Edits to a nanobody against archaeal ribosomal protein eL20

The target was eL20, a protein of the archaeal large ribosomal subunit.

Target sequence: MKAFEVSGQFIESHRKWQPFALEVAAADESAAKEKTLALMGSRHKVKRKNIQIVVVKSLRVEEVTDHAVRHMLEAKK

Starting nanobody sequence: QVQLQESGGGLVQSGGSLRLSCAASRNISELFRTGWYRQAPGNQRELVASILFEDRIRYVDSVKGRFTISRDIAENTVYLQMNSLNPEDTAVYYCKGEEIRPYRVDEYWGKGTQVTVSS

Structure prediction before any mutation:
């Protein structure tokens, strides 16, 4: 289990593209992208075609700010 | 293109404080992320603190509780308040800005300002 910051842009109806950045715990970059797409879809009610992932960055546990993600990394270590 | 200029570095005794400033040539509210990195001689450049566009702040563990990052949109400036400094904080401090684009992130760096903490 690794930590990632997944960043990009998304668009809601009648609005311009908005940035996003999420911290996620996942096994690899591919899983991190899928988890991010799911979270963005449920949180913002946007379809995947309206979500553009631009960068996936692995994080050291010291860099993680999301408490749940940090806890998962420490528990799985 | 964004130009970044750091100021506020210098020599300070252990336990002292410094405030770094990073002036930007464009509206910093348009940047995806702004932050401070540092590099001691012989080491890799490392994150110190950053602010995302939503004001989410990240600190490296070694500076938590001692350093405070902030920004002033009206002054177009990012600050790093450094308290309880120790010799291990000695480094060149760089301001970084990030702009998110379709298919890439553009990165901008200042030239750096030296911080030296004497024992």

The site covered a face of the target's strands, including Glu5, Ser7 to Gln9, Pro19 to Ala21, Glu23, Gln52, Val54, Val55 and Lys57. Beside these lay loop residues such as Trp17 and Thr65, and the helical Glu62, Glu63 and Arg70. Numbering runs sequentially along each chain, without an antibody scheme.

All structures and binding effects here were computed, not measured. Each candidate was made from and compared with the best design so far, called the reference.

Candidate 1. The variant with glycine in place of Asp55 and leucine in place of Pro102 showed improved predicted binding. In CDR3, proline had only grazed the target's Gln9 and Gln52, whereas leucine rested against Trp17 and Gln52. The binder's Arg101 also gained a backbone hydrogen bond to target Gln9. Position 55 in CDR2 had no steady contact either way, so better CDR3 packing was a plausible but unisolated cause. Both edits were kept.

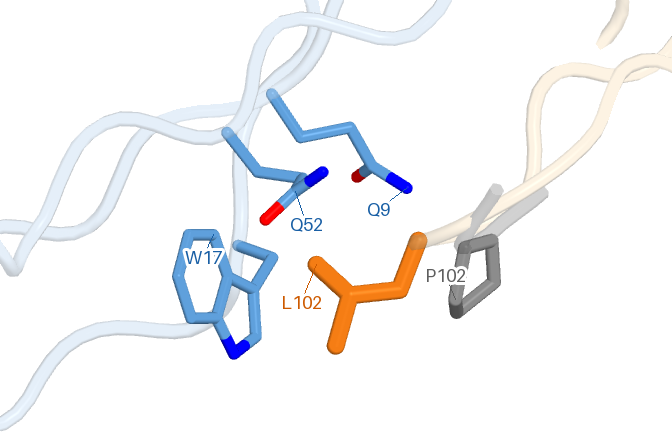
Leucine (orange) in place of the binder's Pro102 (gray), with target Gln9, Trp17 and Gln52 (blue). Only one of the repeated predictions is pictured each time, with dashes for its possible hydrogen bonds; the text follows the consensus of the predictions, so the two can differ.

Candidate 2. For tyrosine in place of Arg33 and glutamine in place of Leu102, predicted binding deteriorated sharply. Tyrosine in CDR1 could not preserve arginine's salt bridge to target Glu5, and the polar glutamine kept Gln52 but lost Trp17. Contacts from the binder's Leu52, Arg101 and Tyr103 disappeared too. Either edit could have been responsible, and the reference stood.

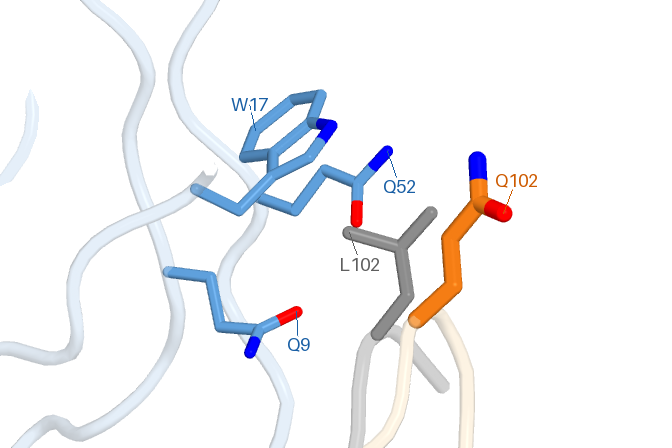
Glutamine in place of the binder's Leu102, with target Gln9, Trp17 and Gln52.

Candidate 3. With tyrosine in place of Phe32 and aspartate in place of Phe53, predicted affinity was greatly lowered. No reliable binding arrangement emerged. The phenylalanines, from CDR1 and CDR2, had together covered the target's Ser7, Pro19, Phe20 and Ala21. A hydroxyl or a charge would probably be costly to bury on this largely nonpolar patch. Neither edit was kept.

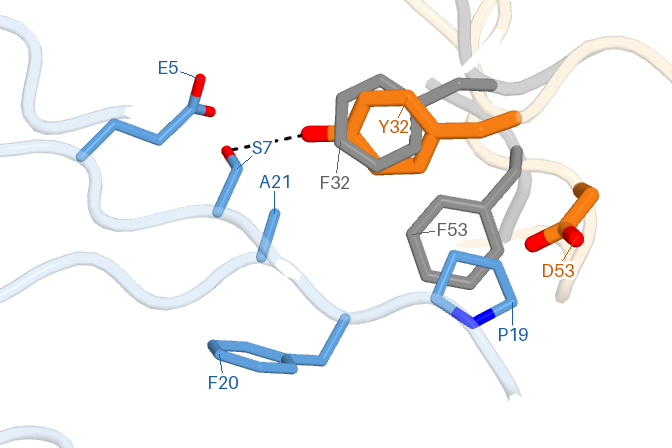
Tyrosine and aspartate in place of the binder's Phe32 and Phe53, with target Glu5, Ser7, Pro19, Phe20 and Ala21.

Candidate 4. The variant with aspartate in place of Glu30 and valine in place of Arg58 showed improved predicted binding. Arginine in CDR2 had formed salt bridges with target Glu5 and Glu23, but lay near the like-charged Lys57. Valine simply leaned on target Glu63, and the binder's Asp61 gained a backbone hydrogen bond to target Glu62. Relief of repulsion or a closer fit may have offset the lost bridges, although position 30 in CDR1, without steady contact, could also have contributed. This became the reference.

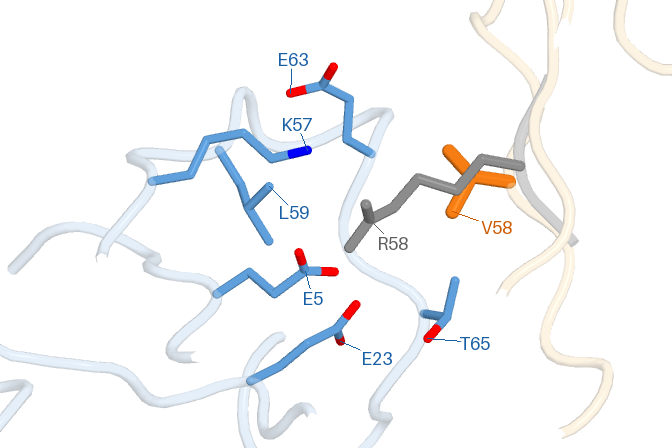
Valine in place of the binder's Arg58, with target Glu5, Glu23, Lys57, Leu59, Glu63 and Thr65.

Candidate 5. For serine in place of Phe32 and tyrosine in place of Leu52, predicted binding deteriorated severely. The complex could not be modelled with confidence. The phenylalanine had spanned target Ser7, Pro19 and Ala21, with the CDR2 leucine also against Ala21. Serine may have left a hollow, or tyrosine may have crowded the patch. Both were discarded.

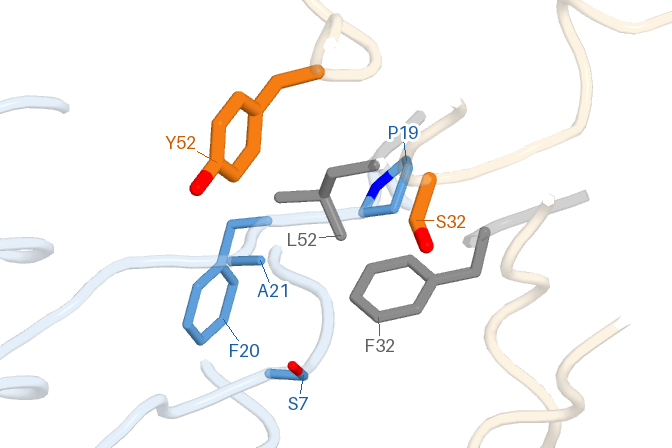
Serine and tyrosine in place of the binder's Phe32 and Leu52, with target Ser7, Pro19, Phe20 and Ala21.

Candidate 6. With glutamate in place of Ile57 and leucine in place of Arg104, predicted affinity was much lower. Before and after, position 57 in CDR2 only brushed target Thr65, and position 104 in CDR3 only brushed Val54. The binder's Arg101 lost its backbone hydrogen bond to target Gln9, but the contacts hardly explained so large a drop. The reference stayed.

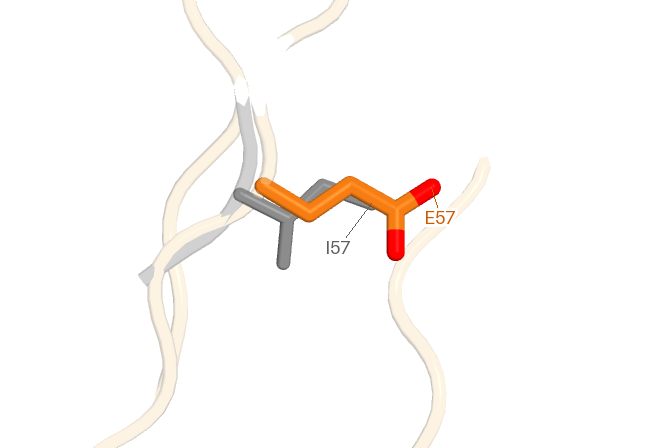
Glutamate in place of the binder's Ile57, with no target residue near enough to draw.

Candidate 7. The variant with isoleucine in place of Val58 and asparagine in place of Arg101 showed reduced predicted binding. Isoleucine kept target Glu63 and reached Thr65, while the binder's Leu102 picked up target Gln9. However, position 101 lost its backbone hydrogen bond to that glutamine, and the binder's Tyr103 left target Gln52. The added packing apparently did not compensate for a rearranged CDR3, and the candidate was dropped.

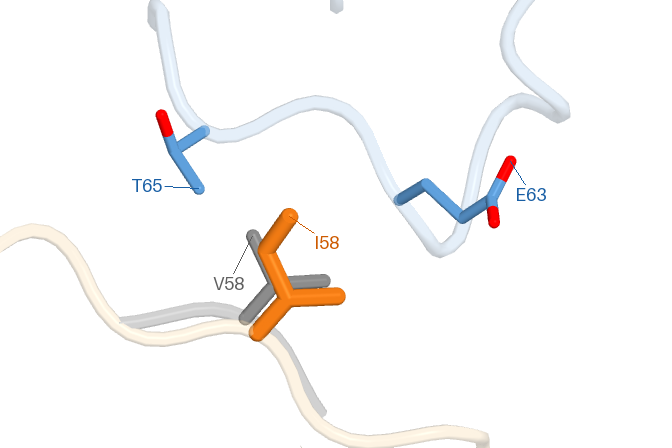
Isoleucine in place of the binder's Val58, with target Glu63 and Thr65.

Candidate 8. For valine in place of Ile100 and glycine in place of Leu102, predicted binding deteriorated markedly. No dependable pose was found. The isoleucine had nestled against target Ser7, Gly8 and Val54, with its backbone hydrogen-bonded to Gln9, while the leucine had covered Trp17 and Gln52. Both edits removed nonpolar bulk from CDR3, and glycine probably loosened the loop. Neither was retained.

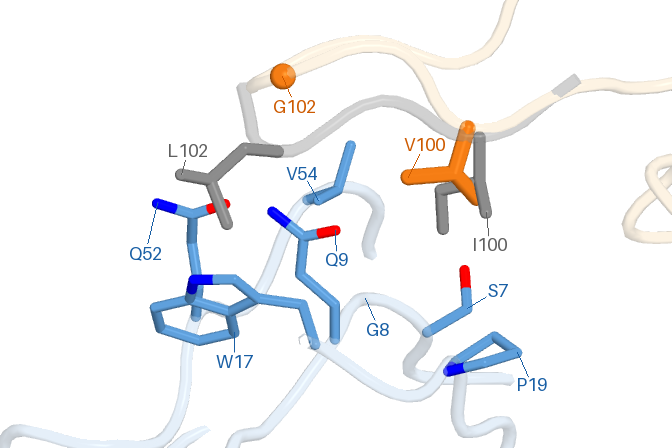
Valine and glycine in place of the binder's Ile100 and Leu102, with target Ser7 to Gln9, Trp17, Pro19, Gln52 and Val54.

Candidate 9. With lysine in place of Val58 and threonine in place of Tyr103, predicted affinity was lowered. Lysine formed salt bridges with target Glu5 and Glu23, but the binder's Arg56 lost its own bridge to Glu23, suggesting competition. The backbone hydrogen bond from binder Asp61 to target Glu62 also went. Threonine gave up tyrosine's packing on target Gln52 and only skimmed Val54. The reference was unchanged.

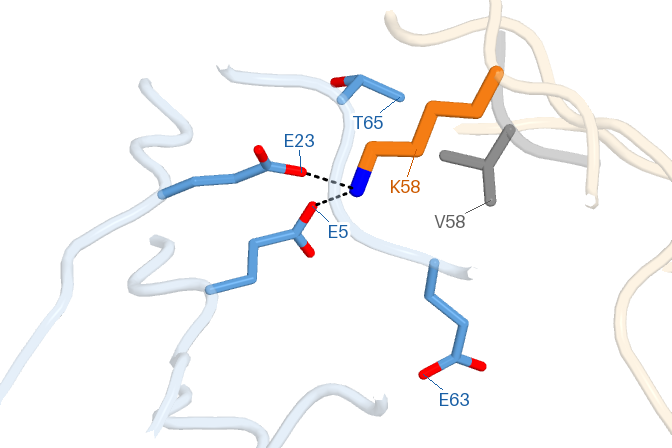
Lysine in place of the binder's Val58, with target Glu5, Glu23, Glu63 and Thr65.

Candidate 10. The variant with isoleucine in place of Phe53 and leucine in place of Ile100 showed greatly reduced predicted binding. Its placement on the target was uncertain. Both edits preserved hydrophobicity, but one removed the flat ring from target Pro19 and Phe20, and the other moved the side-chain branch beside Ser7, Gly8 and Val54. Shape therefore seemed to matter at one or both positions. The pair was set aside.

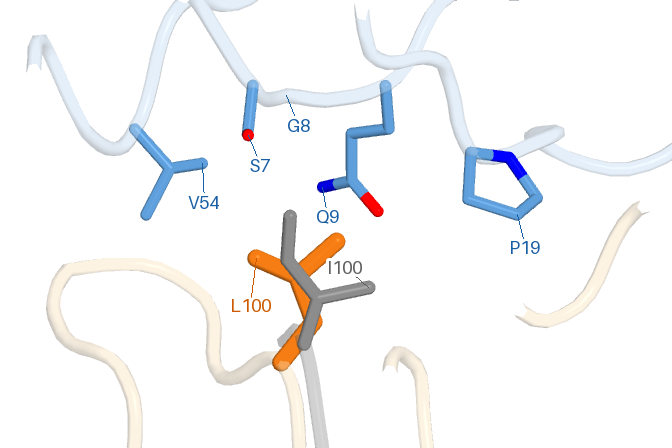
Leucine in place of the binder's Ile100, with target Ser7, Gly8, Gln9, Pro19 and Val54.

Candidate 11. For isoleucine in place of Glu99 and leucine in place of Val105, predicted binding improved. Position 99 had no steady target contact in either form, and leucine lay against target Val55 as valine had. The contacts thus left the gain unexplained, though a snugger nonpolar fit or a steadier CDR3 was possible. Both edits entered the reference.

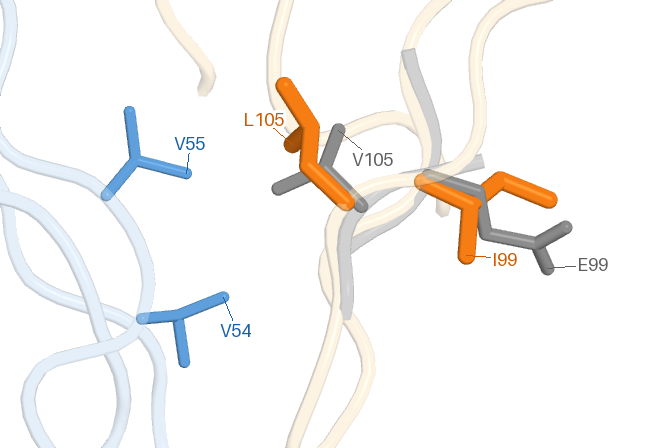
Leucine and isoleucine in place of the binder's Val105 and Glu99, with target Val54 and Val55.

Candidate 12. With glycine in place of Phe53 and aspartate in place of Val58, predicted affinity was lowered substantially. The binder shifted on the target. Glycine retained only a glancing contact with target Pro19, where the ring had covered both Pro19 and Phe20. Aspartate made no steady contact, perhaps repelled by target Glu23 and Glu63. The binder's Arg56 and Val60 also lost their packing on target Thr65 and Glu62, respectively. The reference stood.

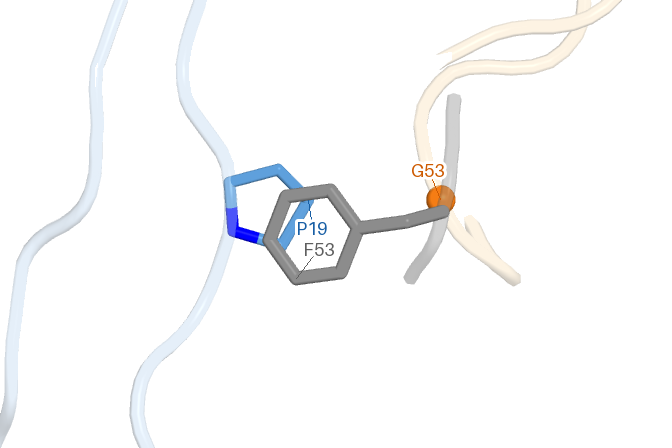
Glycine in place of the binder's Phe53, with target Pro19 and the old binder laid onto the new pose.

Candidate 13. The variant with isoleucine in place of Phe32 and valine in place of Ile100 showed much weaker predicted binding. It had no trustworthy pose. The original side chains had both met target Ser7, so shrinking them probably underfilled adjoining parts of the strand face. As in candidate 8, valine's own effect could not be separated from its partner's. Neither edit was kept.

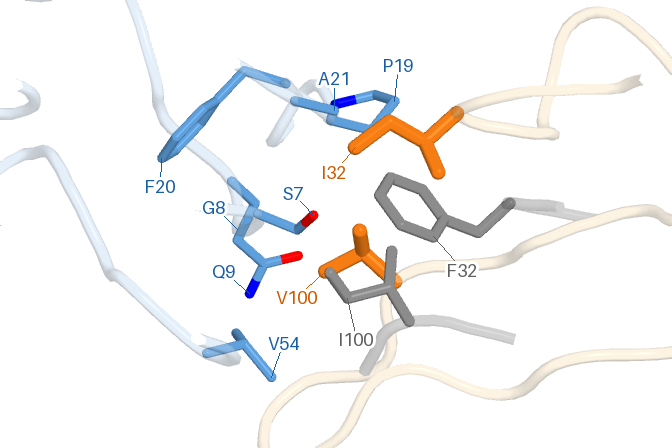
Valine and isoleucine in place of the binder's Ile100 and Phe32, with target Ser7 to Gln9, Pro19 to Ala21 and Val54.

Candidate 14. For methionine in place of Arg33 and serine in place of Arg101, predicted binding deteriorated steeply. No convincing complex was obtained. Methionine offered length without the charge that had paired with target Glu5. Position 101 had bonded to target Gln9 through its backbone, so any harm from serine may have been indirect, through loop shape. Both were rejected.

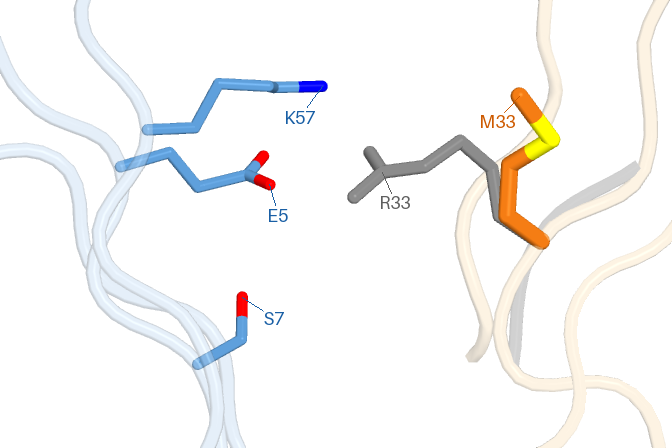
Methionine in place of the binder's Arg33, laid onto the earlier design's pose, with target Glu5, Ser7 and Lys57.

Candidate 15. With lysine in place of Arg33 and methionine in place of Leu105, predicted affinity was lowered. Lysine preserved the salt bridge to target Glu5, still near Lys57, and methionine stayed against Val55. The binder's Phe32, Val58 and Ile100 gained packing, while its Leu52 lost target Ala21, its Val60 lost target Glu62, and its Asp61 lost the backbone hydrogen bond there. This mixed exchange gave no clear cause, and the reference remained.

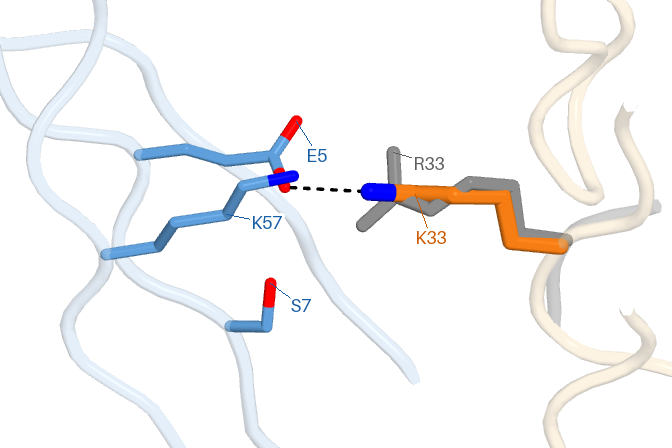
Lysine in place of the binder's Arg33, with target Glu5, Ser7 and Lys57.

Candidate 16. The variant with valine in place of Arg33 and methionine in place of Leu105 showed sharply reduced predicted binding. It could not be placed confidently. Since it differed from candidate 15 only at position 33, the further decline belonged to valine versus lysine. This supported a need for a long, positive side chain reaching target Glu5. The edits were not carried forward.

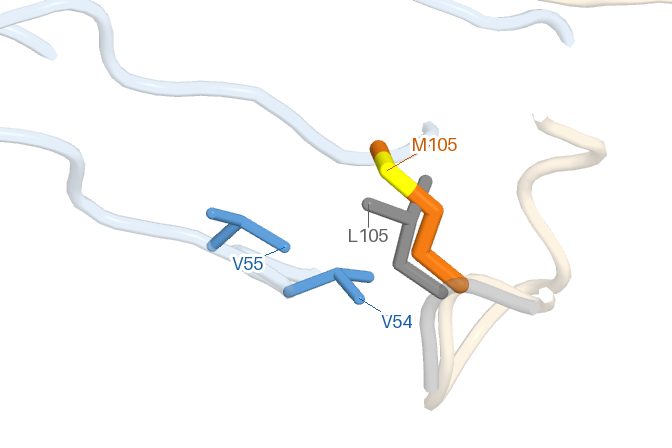
Methionine in place of the binder's Leu105, laid onto the earlier design's pose, with target Val54 and Val55.

Candidate 17. For isoleucine in place of Tyr59 and phenylalanine in place of Ile100, predicted binding deteriorated greatly. Position 59 in CDR2 remained marginal to target Glu62. Phenylalanine extended its packing to target Gln9 and Pro19, but the backbone hydrogen bonds from binder positions 100 and 101 to that glutamine vanished. The binder's Leu102 and Leu52 also left target Trp17 and Ala21, respectively. The larger ring may have wedged the loop away. The reference stayed.

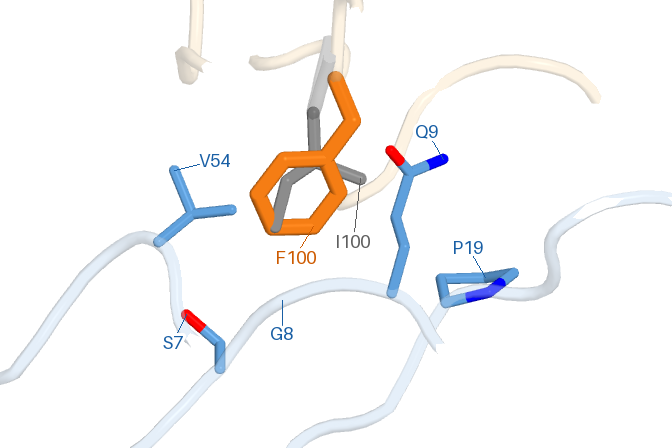
Phenylalanine in place of the binder's Ile100, with target Ser7, Gly8, Gln9, Pro19 and Val54.

Candidate 18. With asparagine in place of Glu54 and serine in place of Tyr103, predicted affinity was far lower. Position 54 in CDR2 had no steady contact before or after. Serine lost the ring's packing on target Gln52, and the binder's Leu102 lost that contact too. Hydrogen bonds from binder Arg101 to target Gln9 and from binder Arg56 to target Ala21 disappeared. As with threonine, a small side chain at 103 may have left CDR3 poorly supported. Neither edit was kept.

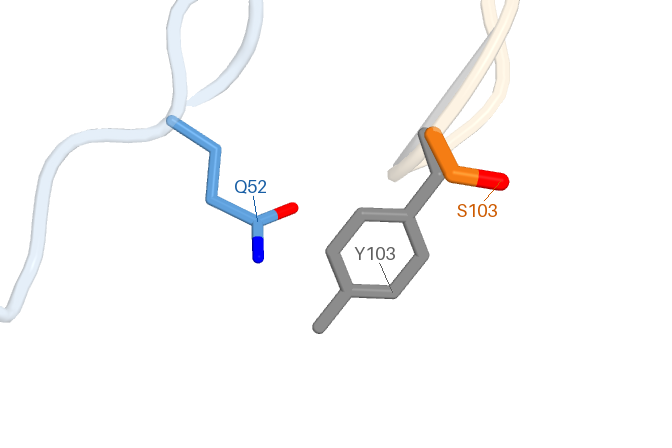
Serine in place of the binder's Tyr103, with target Gln52.

The best design was candidate 11, with far better predicted binding than the start and a confidently modelled interface. It carried Asp30, Gly55, Val58, Ile99, Leu102 and Leu105.

Final sequence: QVQLQESGGGLVQSGGSLRLSCAASRNISDLFRTGWYRQAPGNQRELVASILFEGRIVYVDSVKGRFTISRDIAENTVYLQMNSLNPEDTAVYYCKGEIIRLYRLDEYWGKGTQVTVSS

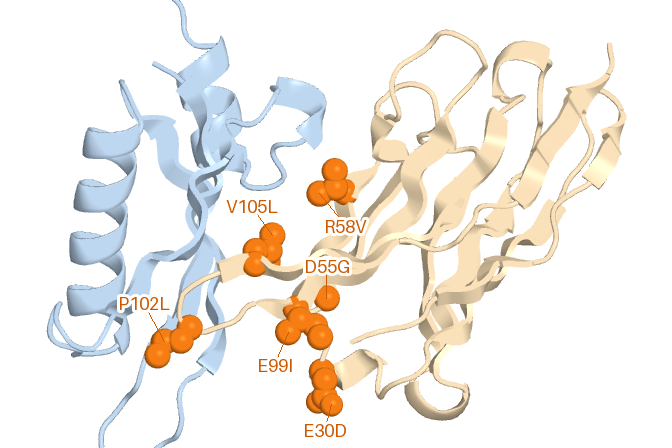
The whole final complex, with the target pale blue, the binder pale orange and side chains differing from the start as orange spheres.

Because edits came in pairs, most single-position preferences remained inferences. The predictions favored a nonpolar core of binder Phe32, Leu52 and Phe53 over the target's Ser7 and Pro19 to Ala21. They also favored a long positive side chain at binder position 33 facing target Glu5, with arginine in the best design. Binder Arg56, never edited, engaged target Glu23 and the Ala21 backbone, while the small, neutral Val58 suited target Glu63.

In CDR3, the predictions favored Ile100 against target Ser7, Gly8 and Val54, with the backbones of binder positions 100 and 101 bonded to target Gln9. Binder Leu102 covered target Trp17 and Gln52, the ring of binder Tyr103 also met that glutamine, and binder Leu105 supplied nonpolar contact with target Val55.

The predictions argued against shrinking the phenylalanines or making them polar, removing the charge at 33, placing charge at 58, reshaping Ile100, or using small or polar side chains at 102 and 103. Added contacts were not favored when they came with the loss of backbone hydrogen bonds.